# Editing a minibinder against a peptidase S1 domain-containing protein

The target, a peptidase S1 domain-containing protein: MLPVLLPPLLLLLLRPRLTEAYSRKDPATWPWQASIFLDSRYRCEGALISPEWVLTSASCFGSWPLALFSVTLGPDRLALDTCGSKASVEALLLSPGGPKASGSGALALARLARPPSLSSAIWPIPLATRPQGRVCWAQGFDPDLDPHAPPPRLESTPLRLLHTNTCRDTFRLQPDCPDLQALLPKGSRCAIAPTGPAQLVVSDGSPLVCFQASSWRLEGVMTWGPCSRPGLPEVYTRACPLISWIRETVSNATFDTSAKMHSWDRPRTRQRRQ

The starting design, a 78-residue minibinder: MKYYEIRVRGKNKEEKRAAKYVFHKIQNREPGAEVKPDKKDERSVLLHILKSLKKAYEKYKKMIESWFGDVSVREVEV

Folding the sequences together gives this model.
Amino acid sequence: MLPVLLPPLLLLLLRPRLTEAYSRKDPATWPWQASIFLDSRYRCEGALISPEWVLTSASCFGSWPLALFSVTLGPDRLALDTCGSKASVEALLLSPGGPKASGSGALALARLARPPSLSSAIWPIPLATRPQGRVCWAQGFDPDLDPHAPPPRLESTPLRLLHTNTCRDTFRLQPDCPDLQALLPKGSRCAIAPTGPAQLVVSDGSPLVCFQASSWRLEGVMTWGPCSRPGLPEVYTRACPLISWIRETVSNATFDTSAKMHSWDRPRTRQRRQ
Amino acid sequence: MKYYEIRVRGKNKEEKRAAKYVFHKIQNREPGAEVKPDKKDERSVLLHILKSLKKAYEKYKKMIESWFGDVSVREVEV
């Protein structure tokens, strides 16, 4: 029997698996991963989407003063003494027109004060401009860890994306979840993680990343909270419907418009910089 | 400080882990909530919620009681 020739489409699917396996083995190879601390206590994750902007869940900040937050980047971002990779948050913008229903997830853009330099270990992720495939990835931690210390590291977990109708039906079957009358927010995706001993806690703001066309793309961030029972789908707010807000906010982020121009504007237009 | 304490006693290690998972998700959402080990009972896990957060406590207590069979509550001062 002759071996079946792999169709070109199947070969494309095989390539992403090899790259995904490499990235999954080492959280430090996810250079966009950001960790968010409230008063030195681990709280959330986020995605670096430009040299100084982190996209995350609005729930990560709540009503607390921004001065209490710090963001860490790079391979040692969870270490107790990660001084070189730590930045404070100098500005926070919330996504427009968030749904009012419980389980909705407004996004936040956090601008870092004096962010660490970009490197092979610290690099922004491109946003997905189109719907991605059915299997994507996030990072999480073992629920048996000490809750008073940052996790020693995050592990990658595959997430199976659900059709919106399947997700709505699943939540409708949960009579004790808040806002059972609420529809999933427009622009959300549901994903289900492995359950049982392999289950990891995926923090709010955690990047949902998908590999397509030979590159990683940010599909969205974890924003769902009110039904946190194991085995239920988790809700991610997609970045794609908010791309106009993100482009306007990030590209218009020359807040201190002195005579100098920000260097991160260079990828879109060539600029003379000292 | 004064807290509401919600205790889940798992039937086995798997149920205890499920309770830890839920309590971590609550801690991530609620700054005044904190997961604690139960030093007196290895099958149990505790969630402390500041007494100032009564509305949040009542919401999470109802949710936790609907999902786990062995749940107890008390008020504590630390």

The site consisted mostly of target loops. The binder's first helix lay against the stretch from F141 to H148, rich in prolines and aspartates, and a hydrophobic patch around L200, V201 and P230. Its second helix reached the target's D176 and R229.

All structures and outcomes here were computationally predicted, not measured.

## R17->L + E34->Q

The binder's R17, in the first helix, formed salt bridges with target D142 and D144 and hydrogen-bonded to the backbone of P197 and Q199. E34, in the binder's second strand, hydrogen-bonded to target H148.

With these edits, binding was expected to decrease relative to the start. L17 merely rested against target D144, and Q34 grazed target R41. Losing a positive charge beside the aspartates probably hurt.

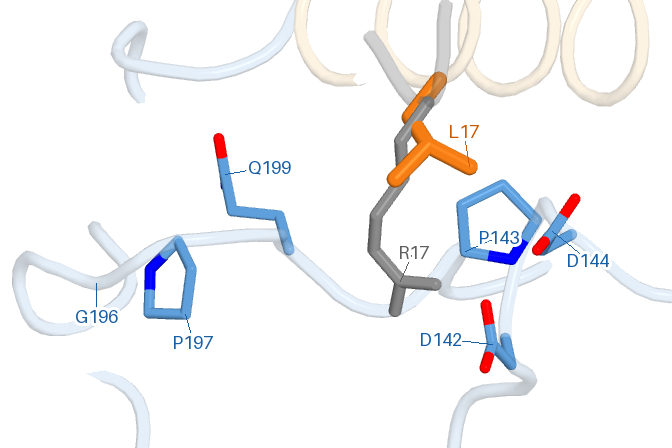
R17->L near target D142, D144 and P197, with the old side chain gray, the new one orange and target residues blue. Each close-up shows one of several predicted models, with close polar atoms joined by dashes; the text follows the consensus of the predictions, so the two can differ.

## R17->W + S66->H

This candidate replaced the same salt-bridging arginine, along with the second helix's S66, which hydrogen-bonded to target D176.

The pair made for a far worse predicted binder, with no reliable placement on the target. Tryptophan, like leucine, cannot form salt bridges, though either edit could have been responsible.

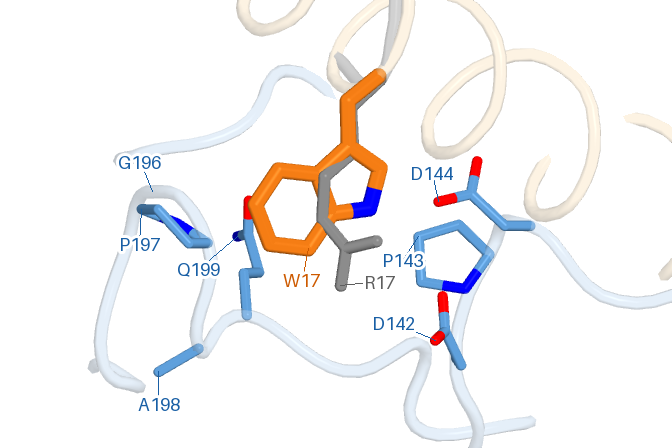
R17->W overlaid on the earlier pose, near target D142, D144 and Q199.

## Q27->Y + V78->E

Q27, in the binder's first helix, only brushed target P147. V78, the binder's last residue, had no lasting contact.

This variant was predicted to bind more strongly than the start and became the best design so far. Y27 hydrogen-bonded to the backbone of target Y42 and, through its own backbone, to target R43. E78 stayed unengaged, so the tyrosine seems the likelier contributor, although neither edit was tried alone.

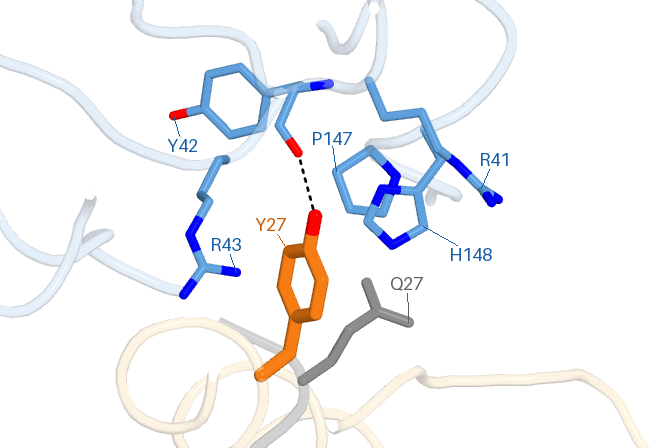
Q27->Y beside target R41, Y42, R43 and P147.

## Y21->F + F23->A

In the first helix, Y21 lay against target Q199, L200, V201, R229 and P230 and hydrogen-bonded to E234. The binder's F23 had no regular target partner.

The edits left the modelled interaction about as strong and were not kept. F21 preserved the packing without the hydrogen bond, suggesting that the ring mattered more than its hydroxyl.

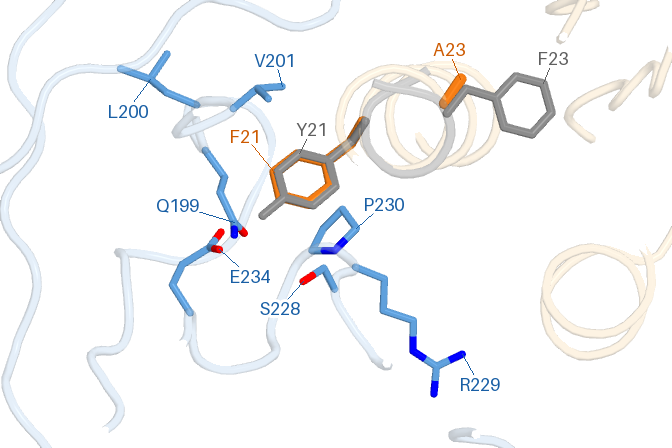
Y21->F + F23->A, with target L200, V201, P230 and E234.

## A18->I + K25->E

On the same helix, A18 sat against target P230, while K25 formed salt bridges with target D204 and E234 and hydrogen-bonded to the backbone of V202.

Introducing these edits sharply decreased predicted affinity, and no convincing bound arrangement emerged. Glutamate may have repelled the acidic partners, and isoleucine may have crowded the proline.

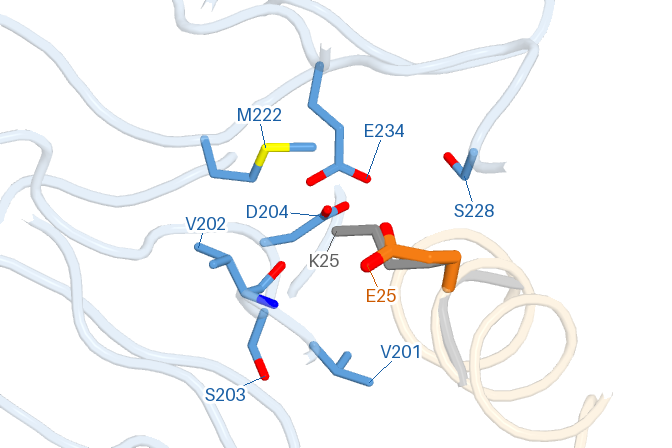
K25->E superimposed on the earlier pose, near target V202, D204 and E234.

## E34->D + K59->F

In the best design so far, E34 formed a salt bridge with target R41. K59, in the second helix, made no consistent contact.

With this pair, binding was expected to increase, and both edits were carried forward. The shorter D34 hydrogen-bonded to target H148, while F59 found no steady partner. Elsewhere, H24 gained a hydrogen bond to the backbone of target L145, Y27 settled against target P147, and N28 against target R43. Better seating of the first helix may explain the gain, which cannot be assigned to either edit.

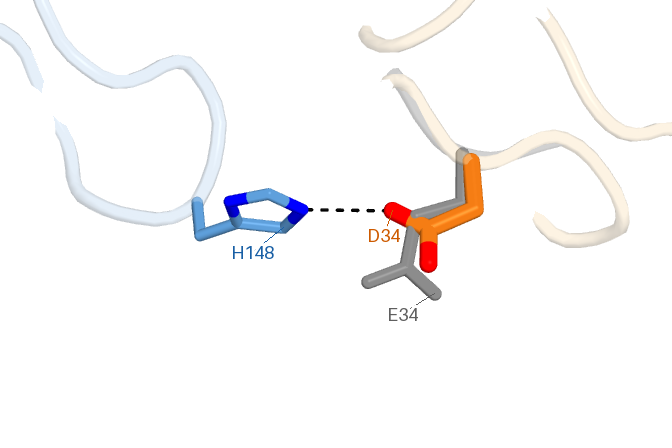
E34->D beside target H148, with the old binder overlaid on the new pose.

## F23->A + R43->N

Neither F23 nor the binder's own R43, a loop residue, touched the target consistently.

The combination made for a worse binder in the prediction. Neither replacement engaged the target, but the binder's Y27 and E30 lost backbone hydrogen bonds to target R41, as did R29 to target R43. Other contacts formed nearby, and the changes do not clearly explain the decline.

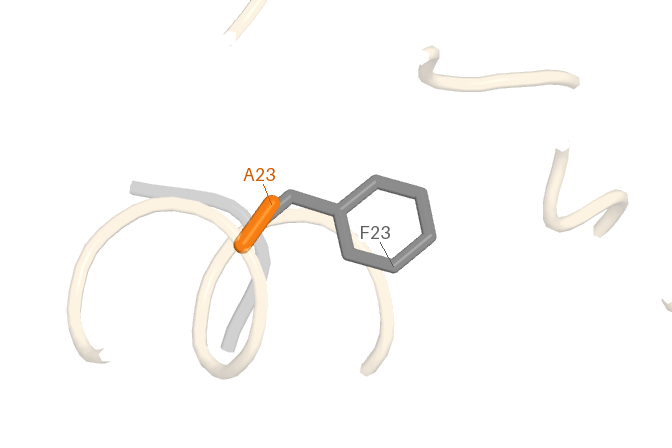
F23->A, with no target residue close enough to show.

## Y21->F + R43->N

Y21 now lay against target P143, L200, V201 and P230, still hydrogen-bonded to E234. The binder's R43 remained outside the interface.

This variant seemed, by computation, to bind about as strongly as the best design so far, and was set aside. F21 kept the hydrophobic contacts, while I26 gained packing with target W224, and F59 and M63 with target P226. Again the hydroxyl looked dispensable.

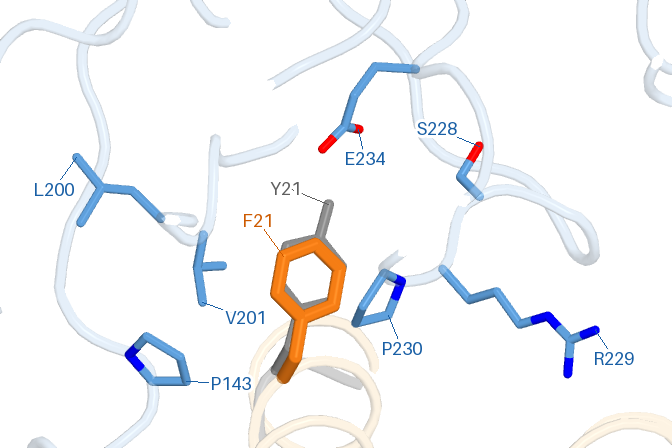
Y21->F among target P143, L200, V201, P230 and E234.

## Y21->F + P37->I

The same edit at the hydrophobic patch was paired with one at P37, a second-strand binder residue without a stable target contact.

Together they weakened the predicted interaction. F21 stayed on its patch and I37 reached target P147 and H148, but H24 lost its hydrogen bonds to the target backbone at P143 and L145. Since Y21->F had been tolerated in other pairs, replacing the rigid proline is the likelier cause, though unproven.

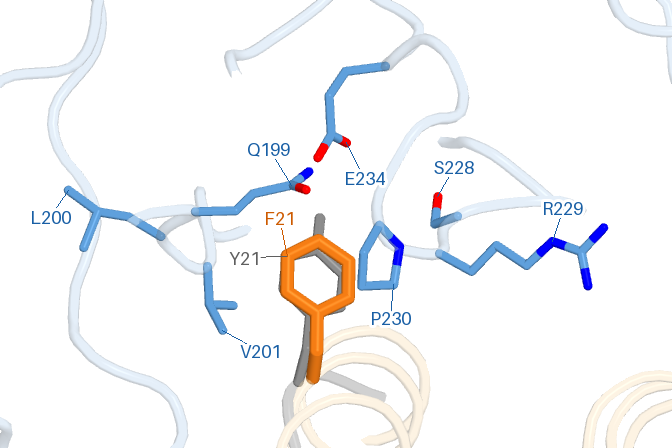
Y21->F near target Q199, V201, R229 and E234.

## K20->A + A33->Q

The first helix's K20 leaned on target P143 and formed a salt bridge with D144. In the second strand, the backbone of A33 hydrogen-bonded to target R41.

Introducing the pair greatly reduced computed affinity and left the binder's placement uncertain. Alanine cannot keep the salt bridge, and glutamine may have been too bulky where the strand approached the target.

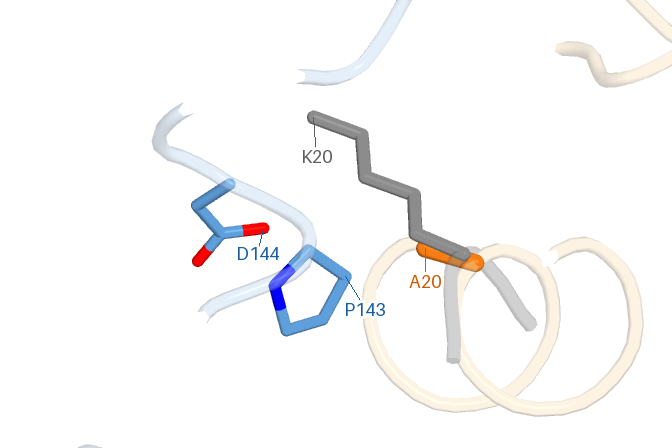
K20->A beside target P143 and D144.

## K20->M + D34->H

Here K20, the partner of target D144, changed alongside D34, which hydrogen-bonded to target H148.

Binding was expected to fall relative to the best design so far. M20 retained contact with target P143 but lost the salt bridge, and H34 hardly reached target H148. Both candidates at position 20 fit a need for positive charge, though neither isolated it.

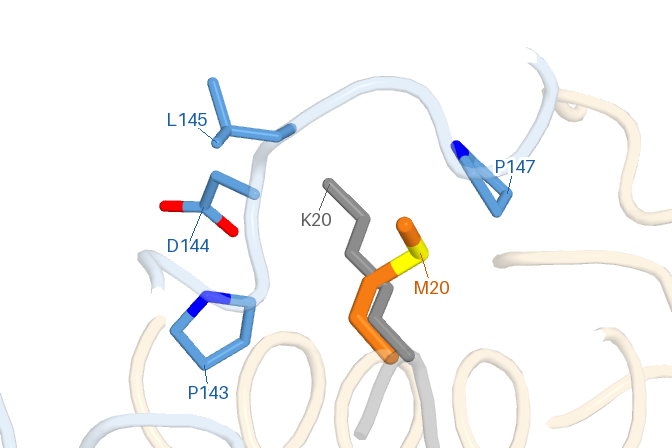
K20->M near target P143, D144, L145 and P147.

## Y21->I + N28->D

Y21 occupied the hydrophobic patch, while N28, late in the first helix, rested against target Y42 and R43.

These edits made for a much poorer predicted binder. I21 touched target P143, Q199 and V201 but missed L200, P230 and E234. D28 met target S203 and the backbone of D204 instead of its former partners. Isoleucine probably covered the patch less well than a ring, and an added acid near target D204 may have been unfavorable.

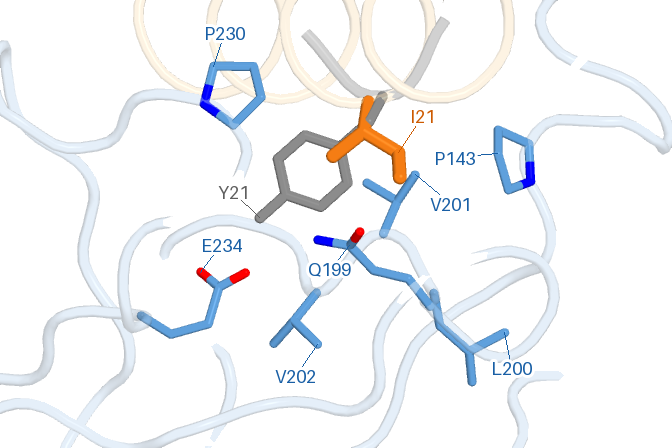
Y21->I among target P143, L200, V201 and P230.

## N28->V + S66->D

This candidate changed N28, with its contacts to target Y42 and R43, and S66, which sat against target D176.

The variant was modelled as binding far less strongly than the best design so far, with no dependable pose. Placing one aspartate against another could cause repulsion, and branched valine tends to suit helices poorly.

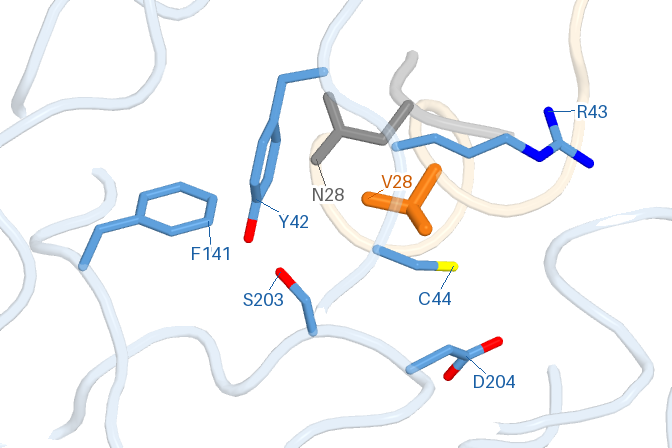
N28->V near target Y42, R43, S203 and D204.

## E30->K + P31->Q

Both binder loop residues made backbone hydrogen bonds to target R41, and P31 also lay against target W64.

The edits greatly weakened the computed interaction, and the binder shifted. K30 held no steady contact, while Q31 touched target G62 and hydrogen-bonded to W64. A positive charge near target R41, or the loss of proline's stiffness, may have unsettled the loop.

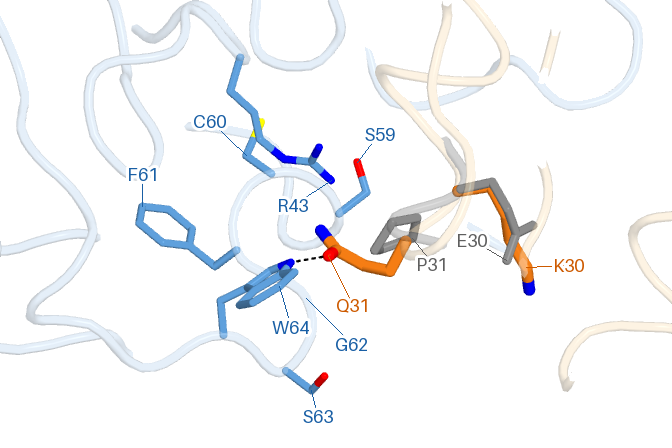
E30->K + P31->Q near target R43, G62 and W64, with the old binder overlaid on the new pose.

## V22->F + K25->F

In the first helix, V22 skimmed target P230. K25 lay against target V201 and W224 and hydrogen-bonded to the backbone of V202.

Introducing both phenylalanines cut predicted affinity steeply, and no trustworthy pose resulted. The rings may have crowded the interface, and phenylalanine, like glutamate earlier, could not supply lysine's positive charge or side-chain hydrogen bond.

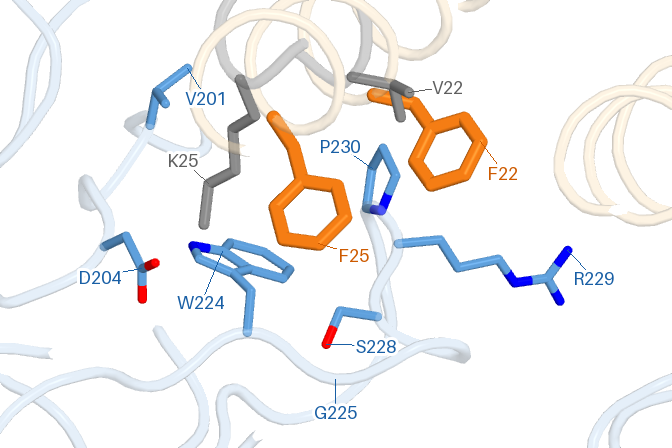
V22->F + K25->F near target V201, W224 and P230.

## Q27->Y + E34->D + K59->F + V78->E

The best design overall carried these four edits. It was predicted to bind far better than the start, with a confidently modelled interface.

Its sequence: MKYYEIRVRGKNKEEKRAAKYVFHKIYNREPGADVKPDKKDERSVLLHILKSLKKAYEFYKKMIESWFGDVSVREVEE

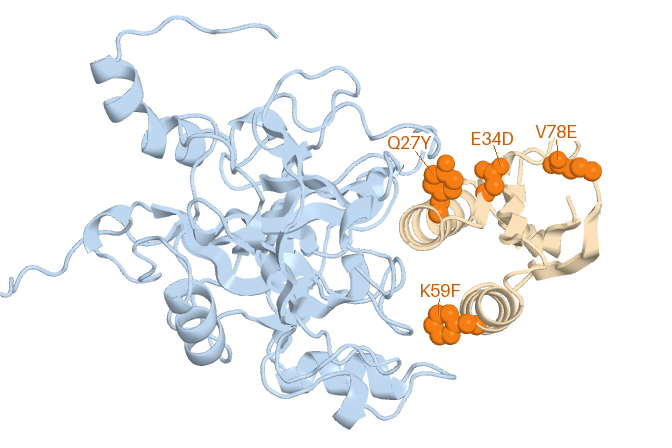
The final complex, with the target pale blue, the binder pale orange and side chains that differ from the start as orange spheres.

## What this target wants from a binder

The predictions favor a positively charged first helix: R17 and K20 facing the target's D142–D144 stretch, K25 reaching the backbone of target V202, and R29 paired with target D204. They also favor an aromatic ring at binder position 21, tyrosine or probably phenylalanine, over the hydrophobic patch. The binder's H24 and W67, never edited, supplied further packing around target P143 and W224 respectively.

Further along, the preferred binder had tyrosine at 27, asparagine at 28, an E30–P31 loop offering its backbone to target R41, and a short acidic side chain at 34 for target H148. F59 and E78 had no clear interface role.

Because edits came in pairs, these preferences remain inferences. The predictions argue against removing the helix's interface charges, placing acids beside target D176 or D204, adding bulk at binder positions 18, 22 or 33, and replacing the binder's P31 or P37.